# Designing a nanobody against an ABM domain

The target is an ABM domain-containing protein from Candidatus Tectomicrobia.

Target sequence: MLTFTAKLTIKAGYEDEFECIMRMAVPKVREEPGNHAYIFHRSTDNPRVFMFYEVYENEEAFTAHRAHLKEMGIDLRALLDGSPALEFYEKLL

Starting nanobody, numbered sequentially along the chain: QVQLVESGGGLVQPGRSLRLSCAASGYINRYAEMAWYRQAPGKQRELVASIYGTFFPDYADSVKGRFTISRDNGKNTVYLQMNSLKPEDTAVYYCNVDRGKYWGQGTQVTVSS

Predicted starting complex, target first:
Amino acid sequence: MLTFTAKLTIKAGYEDEFECIMRMAVPKVREEPGNHAYIFHRSTDNPRVFMFYEVYENEEAFTAHRAHLKEMGIDLRALLDGSPALEFYEKLL
Amino acid sequence: QVQLVESGGGLVQPGRSLRLSCAASGYINRYAEMAWYRQAPGKQRELVASIYGTFFPDYADSVKGRFTISRDNGKNTVYLQMNSLKPEDTAVYYCNVDRGKYWGQGTQVTVSS
Repeated sequence: MLTFTAKLTIKAGYEDEFECIMRMAVPKVREEPGNHAYIFHRSTDNPRVFMFYEVYENEEAFTAHRAHLKEMGIDLRALLDGSPALEFYEKLL
Repeated sequence: QVQLVESGGGLVQPGRSLRLSCAASGYINRYAEMAWYRQAPGKQRELVASIYGTFFPDYADSVKGRFTISRDNGKNTVYLQMNSLKPEDTAVYYCNVDRGKYWGQGTQVTVSS
């Protein structure tokens, strides 16, 4: 299993657009055969900061997820302030 | 402690290619972020490319399609393949690990006729 958090900072003024796009996309991501978790969060401290908790079967499943976002026409880079920050985890229980 | 050593810089003509290498000593988690930054004279240091593990690269718009980042965990090394070089790519290129935690000394890349 590939487990990570992805922290995204959104360009000022685009927060609502990003949230709207991802609210539509999240259910579709959860339908991916290789996705095991896709949970969407907003920071309680900084309204421009969002976090995804993500679990994939393996690296290939994550690569398929990236292709799926592209097929849906989602260009997160256009809305991001900087690049995603990822932290990877090993499931213990 | 992690030490980073860049190599592969040099003087090349526009349109040519260079391959930069950054060898790390010490432990780096196989998923940790490795990246290339560059700094031109009088400019701020900017991200060029980054990679998580061997499978999640990302690129600055100015280099997308021309540069490729790759990582060999067996050699504890990150590479930057720079194709179709332009004078605007002239800078000192720095290797970075863990989003700013460890930096190399830099390697000069100069693109000029």

Every structure and change in binding described here is a model's prediction, not an experimental observation.

## The aromatic residues of CDR1 and CDR2

What does Y31S+Y52W+F55R do to the nanobody? All three original rings lie against the target's F88; Y31 and F55 also touch its L2, F55 reaches its E59 and F62, and Y52 hydrogen-bonds to its L86 backbone. Computed binding goes down sharply, and no reliable pose emerges. Losing two rings from a hydrophobic patch is a plausible cause.

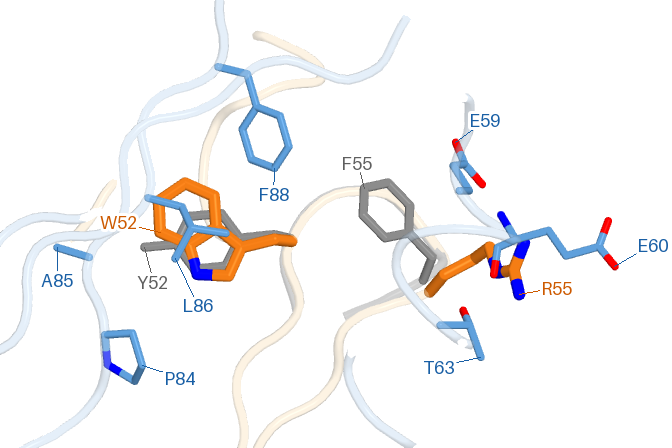
F55R and Y52W, laid onto the parent's pose near the target's E59, L86 and F88, with old side chains gray, new ones orange and target residues blue. These views use one predicted model apiece and draw its polar contacts as dashes; a bond that most other predictions lack is treated as absent in the text.

Is D58W worth giving up the salt bridge between CDR2's D58 and the target's R77? The calculation strongly favors it, and this variant becomes the parent. W58 lies against target residues R77, G82, S83 and P84, while the nanobody's R99 gains hydrogen bonds to S83. A broad ring covering this loop probably offers more than the charge pair does.

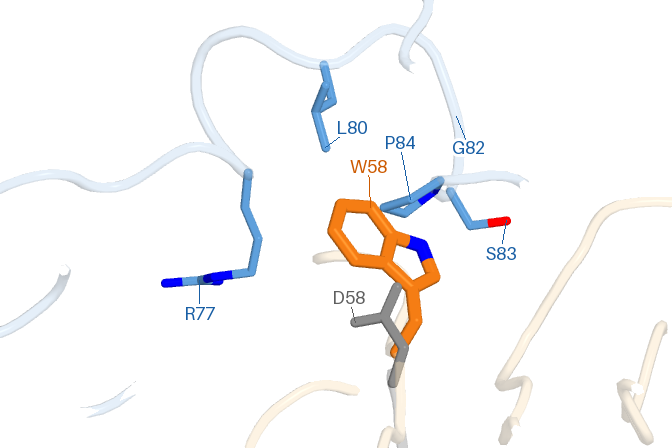
D58W beside the target's R77, G82, S83 and P84.

How does Y52W+F55I+P57W fare? Y52 now bonds to the target's P84 and L86 backbone, F55 covers its hydrophobic patch, and P57 only grazes its R66. Computed binding hardly moves, so the parent stays. W52 loses the hydrogen bonds and I55 loses F88, but the backbones of I55 and W57 bond to the target's R66 and R77, respectively. Gains and losses may cancel.

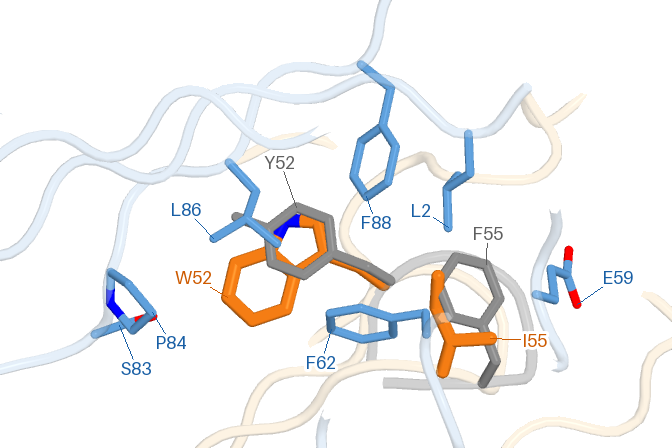
F55I and Y52W near the target's L2, F62, P84 and F88.

What about Y31I+F55N+R99Y? It replaces two rings that touch the target's L2 and F88, along with the CDR3 arginine that bonds to its S83 and P84. The variant is predicted to bind far worse. With no dependable pose, the loss cannot be traced to any one mutation.

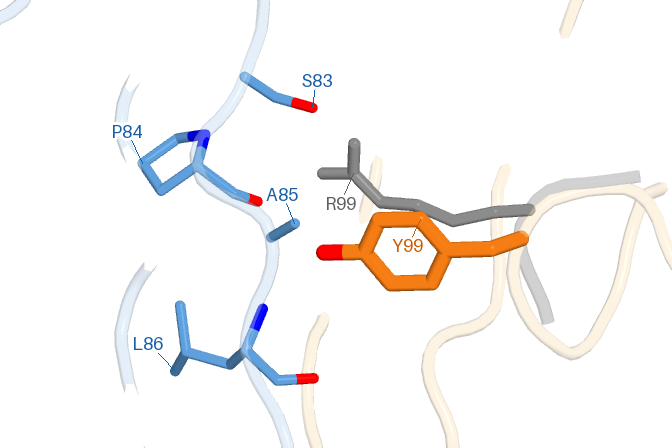
R99Y, laid onto the parent's pose by the target's S83, P84 and A85.

Can the nanobody take Y31F+S50D+F56G? Y31 rests on the target's L2 and F88, S50 skims its S83, and F56 sits against its F62, R66 and L86. The set is predicted to be very harmful, and the model cannot place the nanobody with confidence. Glycine is a natural suspect, since it removes a whole ring and loosens the loop.

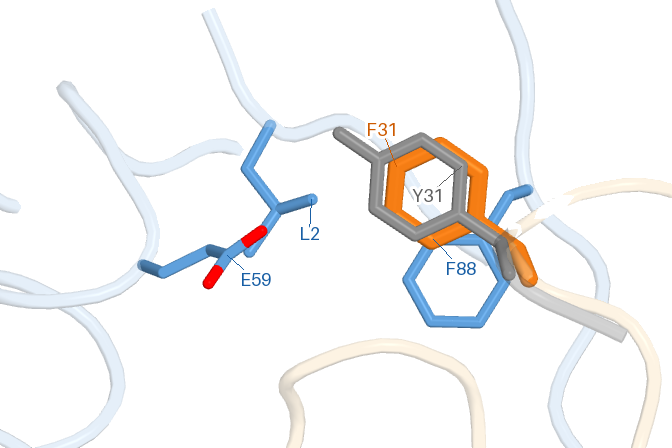
Y31F, superimposed on the parent's pose near the target's L2, E59 and F88.

What happens with F55R+F56L+W58Y in CDR2? Both phenylalanines touch the target's F62, and W58 covers its G82 to P84 stretch. This variant is far inferior by the score and has no trustworthy pose. Adding a charge beside hydrophobic residues while shrinking two side chains probably sacrifices too much packing.

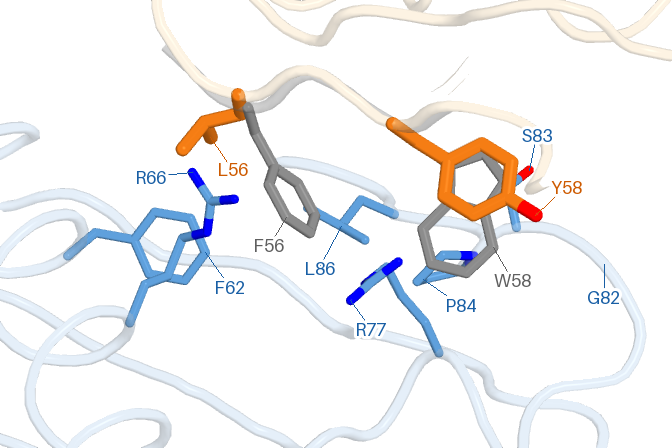
F56L and W58Y, laid onto the parent's pose near the target's F62, R66 and P84.

## The target's strands and neighboring loop

What does Y52W do alone? The tyrosine bonds to the target's P84 and L86 backbone and touches its A85, L86 and F88. Computed binding goes down. W52 lies against P84, L86 and F88 but makes neither hydrogen bond, so in this parent the larger ring apparently fails to repay their loss.

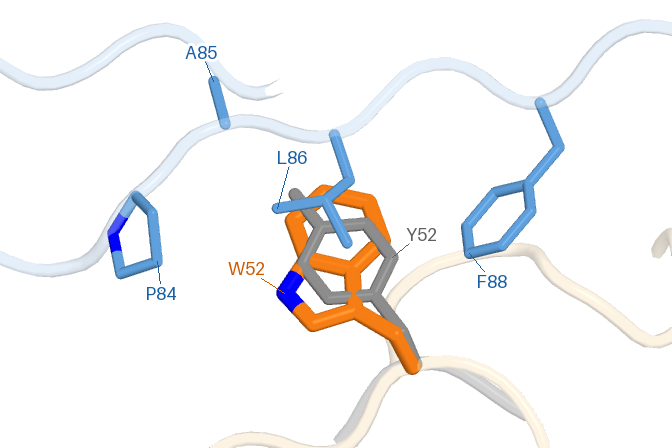
Y52W against the target's P84, L86 and F88.

How does Y31I compare, with a branched side chain replacing the ring that touches the target's L2 and F88? It is strongly disfavored by the calculation. I31 keeps F88 but loses L2, and the nanobody's Y52 slips off the target's A85. Hydrophobicity alone seems insufficient without a ring's reach and flat shape.

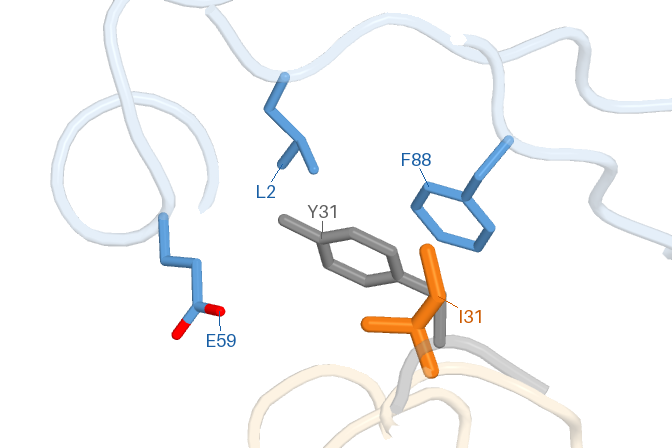
Y31I near the target's L2, E59 and F88.

Where does Y31F+W58D+R99N lead? Besides altering the ring on the target's L2 and F88, it changes two residues that hold its S83 and P84. Predicted binding is much worse, with no credible pose. Undoing the helpful tryptophan at 58 likely accounts for part of the drop.

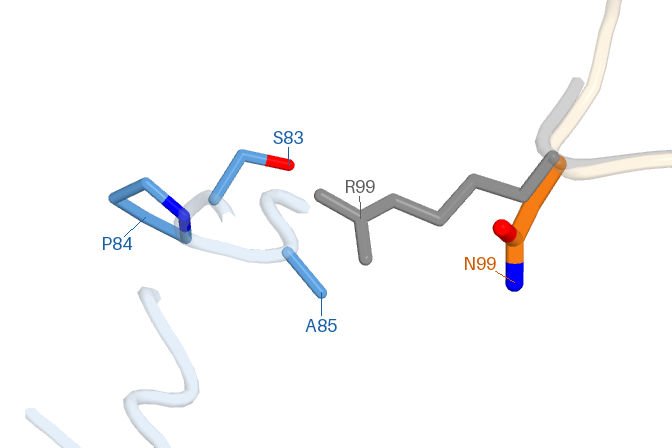
R99N, overlaid on the parent's pose beside the target's S83, P84 and A85.

Could Y52P stand in for the tyrosine lying along the target's A85, L86 and F88? Computed binding falls steeply, and the pose becomes uncertain. Proline has neither an aromatic face nor a hydrogen-bond donor, and it may also bend CDR2.

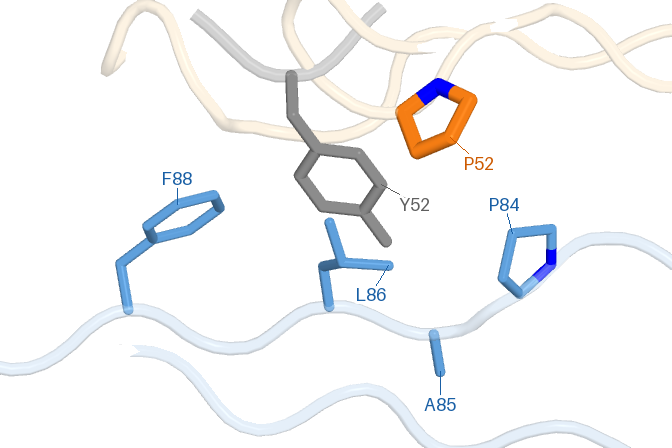
Y52P with the target's P84, A85, L86 and F88.

What comes of S50V+F56L+R99Y? S50 brushes the target's S83, R99 bonds to it, and F56 touches its F62, R66 and L86. The calculation heavily disfavors the combination and settles on no firm pose. Weaker packing at 56 and lost hydrogen bonds at 99 could both contribute.

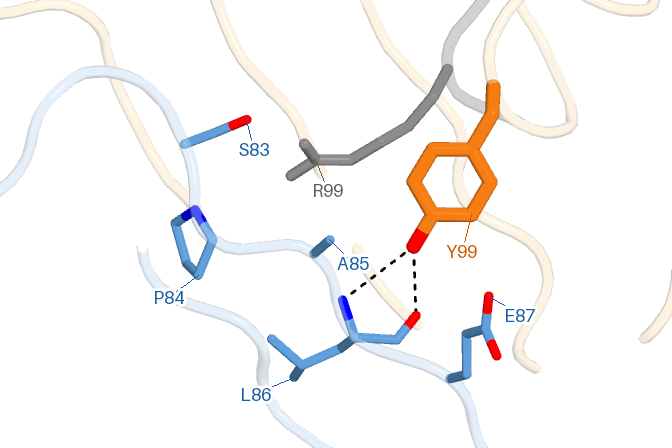
R99Y near the target's S83, P84 and A85.

Would Y31E suit the spot where tyrosine meets the target's L2 and F88? It is predicted to be very harmful, leaving no convincing pose. A carboxylate is a poor partner for those hydrophobic side chains, and the target's nearby E59 may repel it.

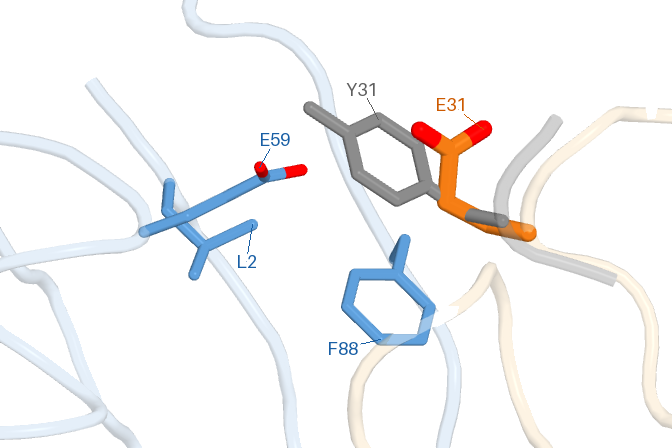
Y31E near the target's L2, E59 and F88.

What if S50Y enlarges the serine that just reaches the target's S83? The variant is predicted to bind much worse. Y50 does touch the target's S83 and P84, but the nanobody's W58 loses G82 and S83, and its Y52 loses A85. The new ring appears to crowd out better contacts.

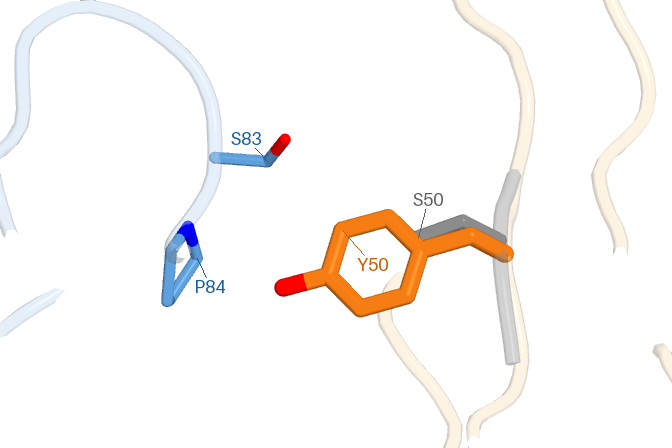
S50Y beside the target's S83 and P84.

How about Y52F+F55I+R99K? Y52 and R99 both bond to the target's backbone around P84, while F55 covers its L2, E59, F62 and F88. The result is inferior by the score. I55 gains a backbone bond to the target's R66, but F52 only packs and K99 scarcely reaches the loop. The missing hydrogen bonds at 52 and 99 are a likely cost.

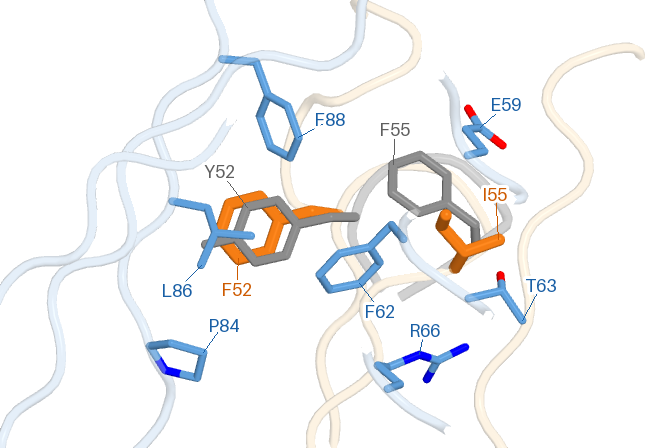
F55I and Y52F near the target's F62, R66, L86 and F88.

Does Y31F, which removes just the hydroxyl from the ring on the target's L2 and F88, make a difference? It is predicted to be harmless but brings no gain, so it is not carried forward. F31 keeps both contacts, although the nanobody's Y52 loses its bond to the target's P84. Here the ring evidently matters more than the hydroxyl.

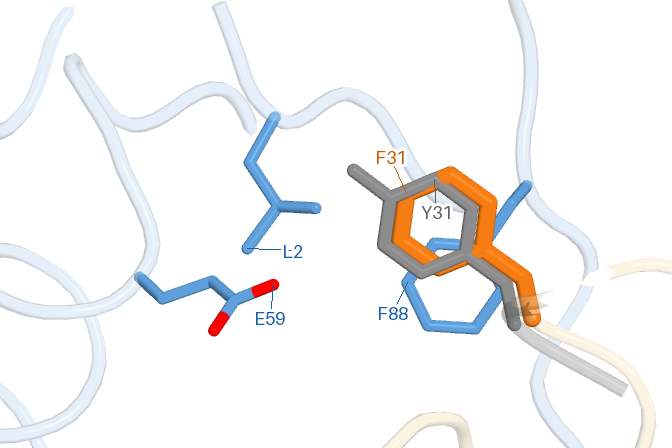
Y31F next to the target's L2, E59 and F88.

## CDR2 and the target's helices

What is the effect of S50D+F55I+Y59E? S50 grazes the target's S83, F55 spans its L2, E59, F62 and F88, and the nanobody's Y59 has no stable partner. Computed binding goes up, making this the parent. D50 bonds to the target's S83 as R99 lets go of it, and the nanobody's new E59 forms a salt bridge with R77. I55 bonds through its backbone to the target's R66, F56 gains F4 and F88, and Y31 bonds to the target's E59. The smaller residue at 55 may let its neighbors settle in, though no mutation can be credited separately.

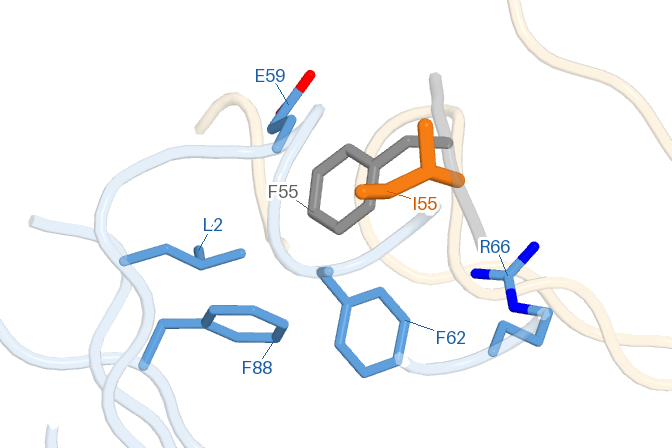
F55I among the target's L2, E59, F62, R66 and F88.

How does this parent respond to D50S+Y52W+P57W? D50 bonds to the target's S83, Y52 bonds to its L86 backbone, and P57 lightly touches its R77. The variant is superior by the score and becomes the parent. S50 again only skims S83, W52 covers P84, L86 and F88, and W57 lies against R66 and R77, with a backbone bond to the latter. Since Y52W alone was disfavored earlier, the gain may come from W57 or from the changed surroundings.

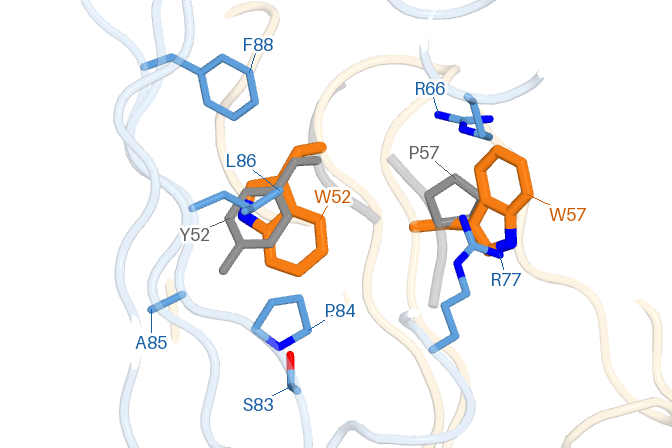
Y52W and P57W near the target's R66, R77, P84 and F88.

What follows from E33D+F56R+W58Y? CDR1's E33 is at the edge of the target's S83, F56 contacts its L2, F4, F62, L86 and F88, and W58 covers its G82 to P84. Computed binding goes down a long way, and the pose shifts. D33 bonds to the target's S83, but R56 makes only a backbone bond to R77, and Y58 has no lasting contact. Putting a charge in the hydrophobic center probably helps dislodge the nanobody.

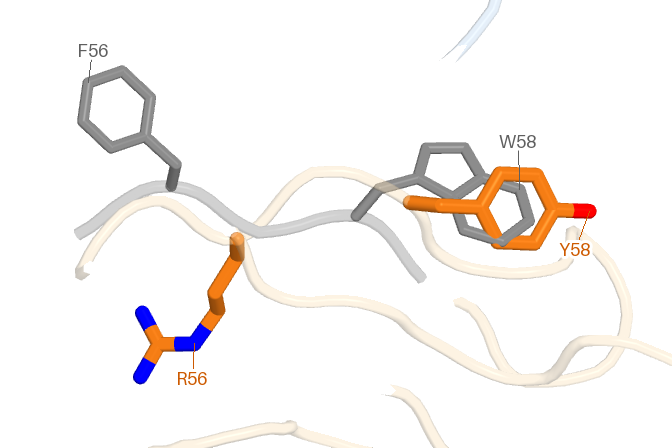
F56R and W58Y, with the parent laid onto the new pose and no target residue close enough to draw.

## What the target asks of a binder

The best design carries Y52W+F55I+P57W+D58W+Y59E. It is predicted to bind far better than the starting nanobody, with a confidently modelled interface.

Its sequence: QVQLVESGGGLVQPGRSLRLSCAASGYINRYAEMAWYRQAPGKQRELVASIWGTIFWWEADSVKGRFTISRDNGKNTVYLQMNSLKPEDTAVYYCNVDRGKYWGQGTQVTVSS

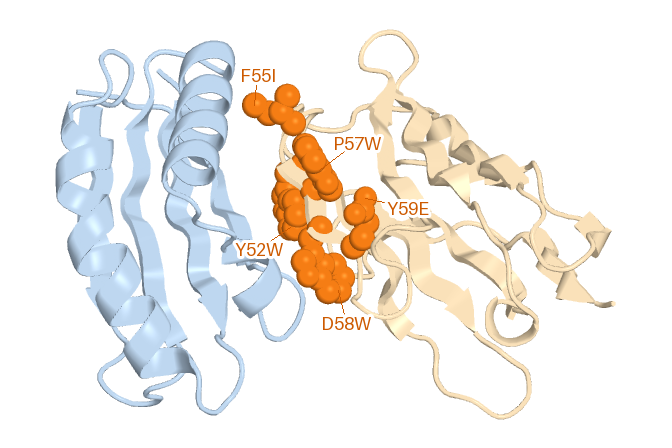
The final complex, with the target pale blue, the nanobody pale orange and side chains that differ from the start as orange spheres.

The predictions favor aromatic cover for the target's L2, F4, F62, L86 and F88. Nanobody position 31 needs a ring, with tyrosine and phenylalanine comparable where tested. F56 sits at the center, and every variant replacing it fares much worse, though always alongside other mutations. Position 52 suits tyrosine, or tryptophan in the final combination, and 55 can take isoleucine.

The clearest single gain is tryptophan at 58, over the target's G82 to P84 loop, and W57 adds packing against its R66 and R77. Polar contacts surround this core: the nanobody's R99 bonds to S83 and P84, its R30 and Y31 to the target's E59, and its D61 to K11. The salt bridge from nanobody position 59 is absent from the final model, so its value is uncertain.

The calculations argue against bulk at 50, proline at 52 and non-aromatic residues at 31, and less directly against charges at 55 and 56 or smaller side chains at 58.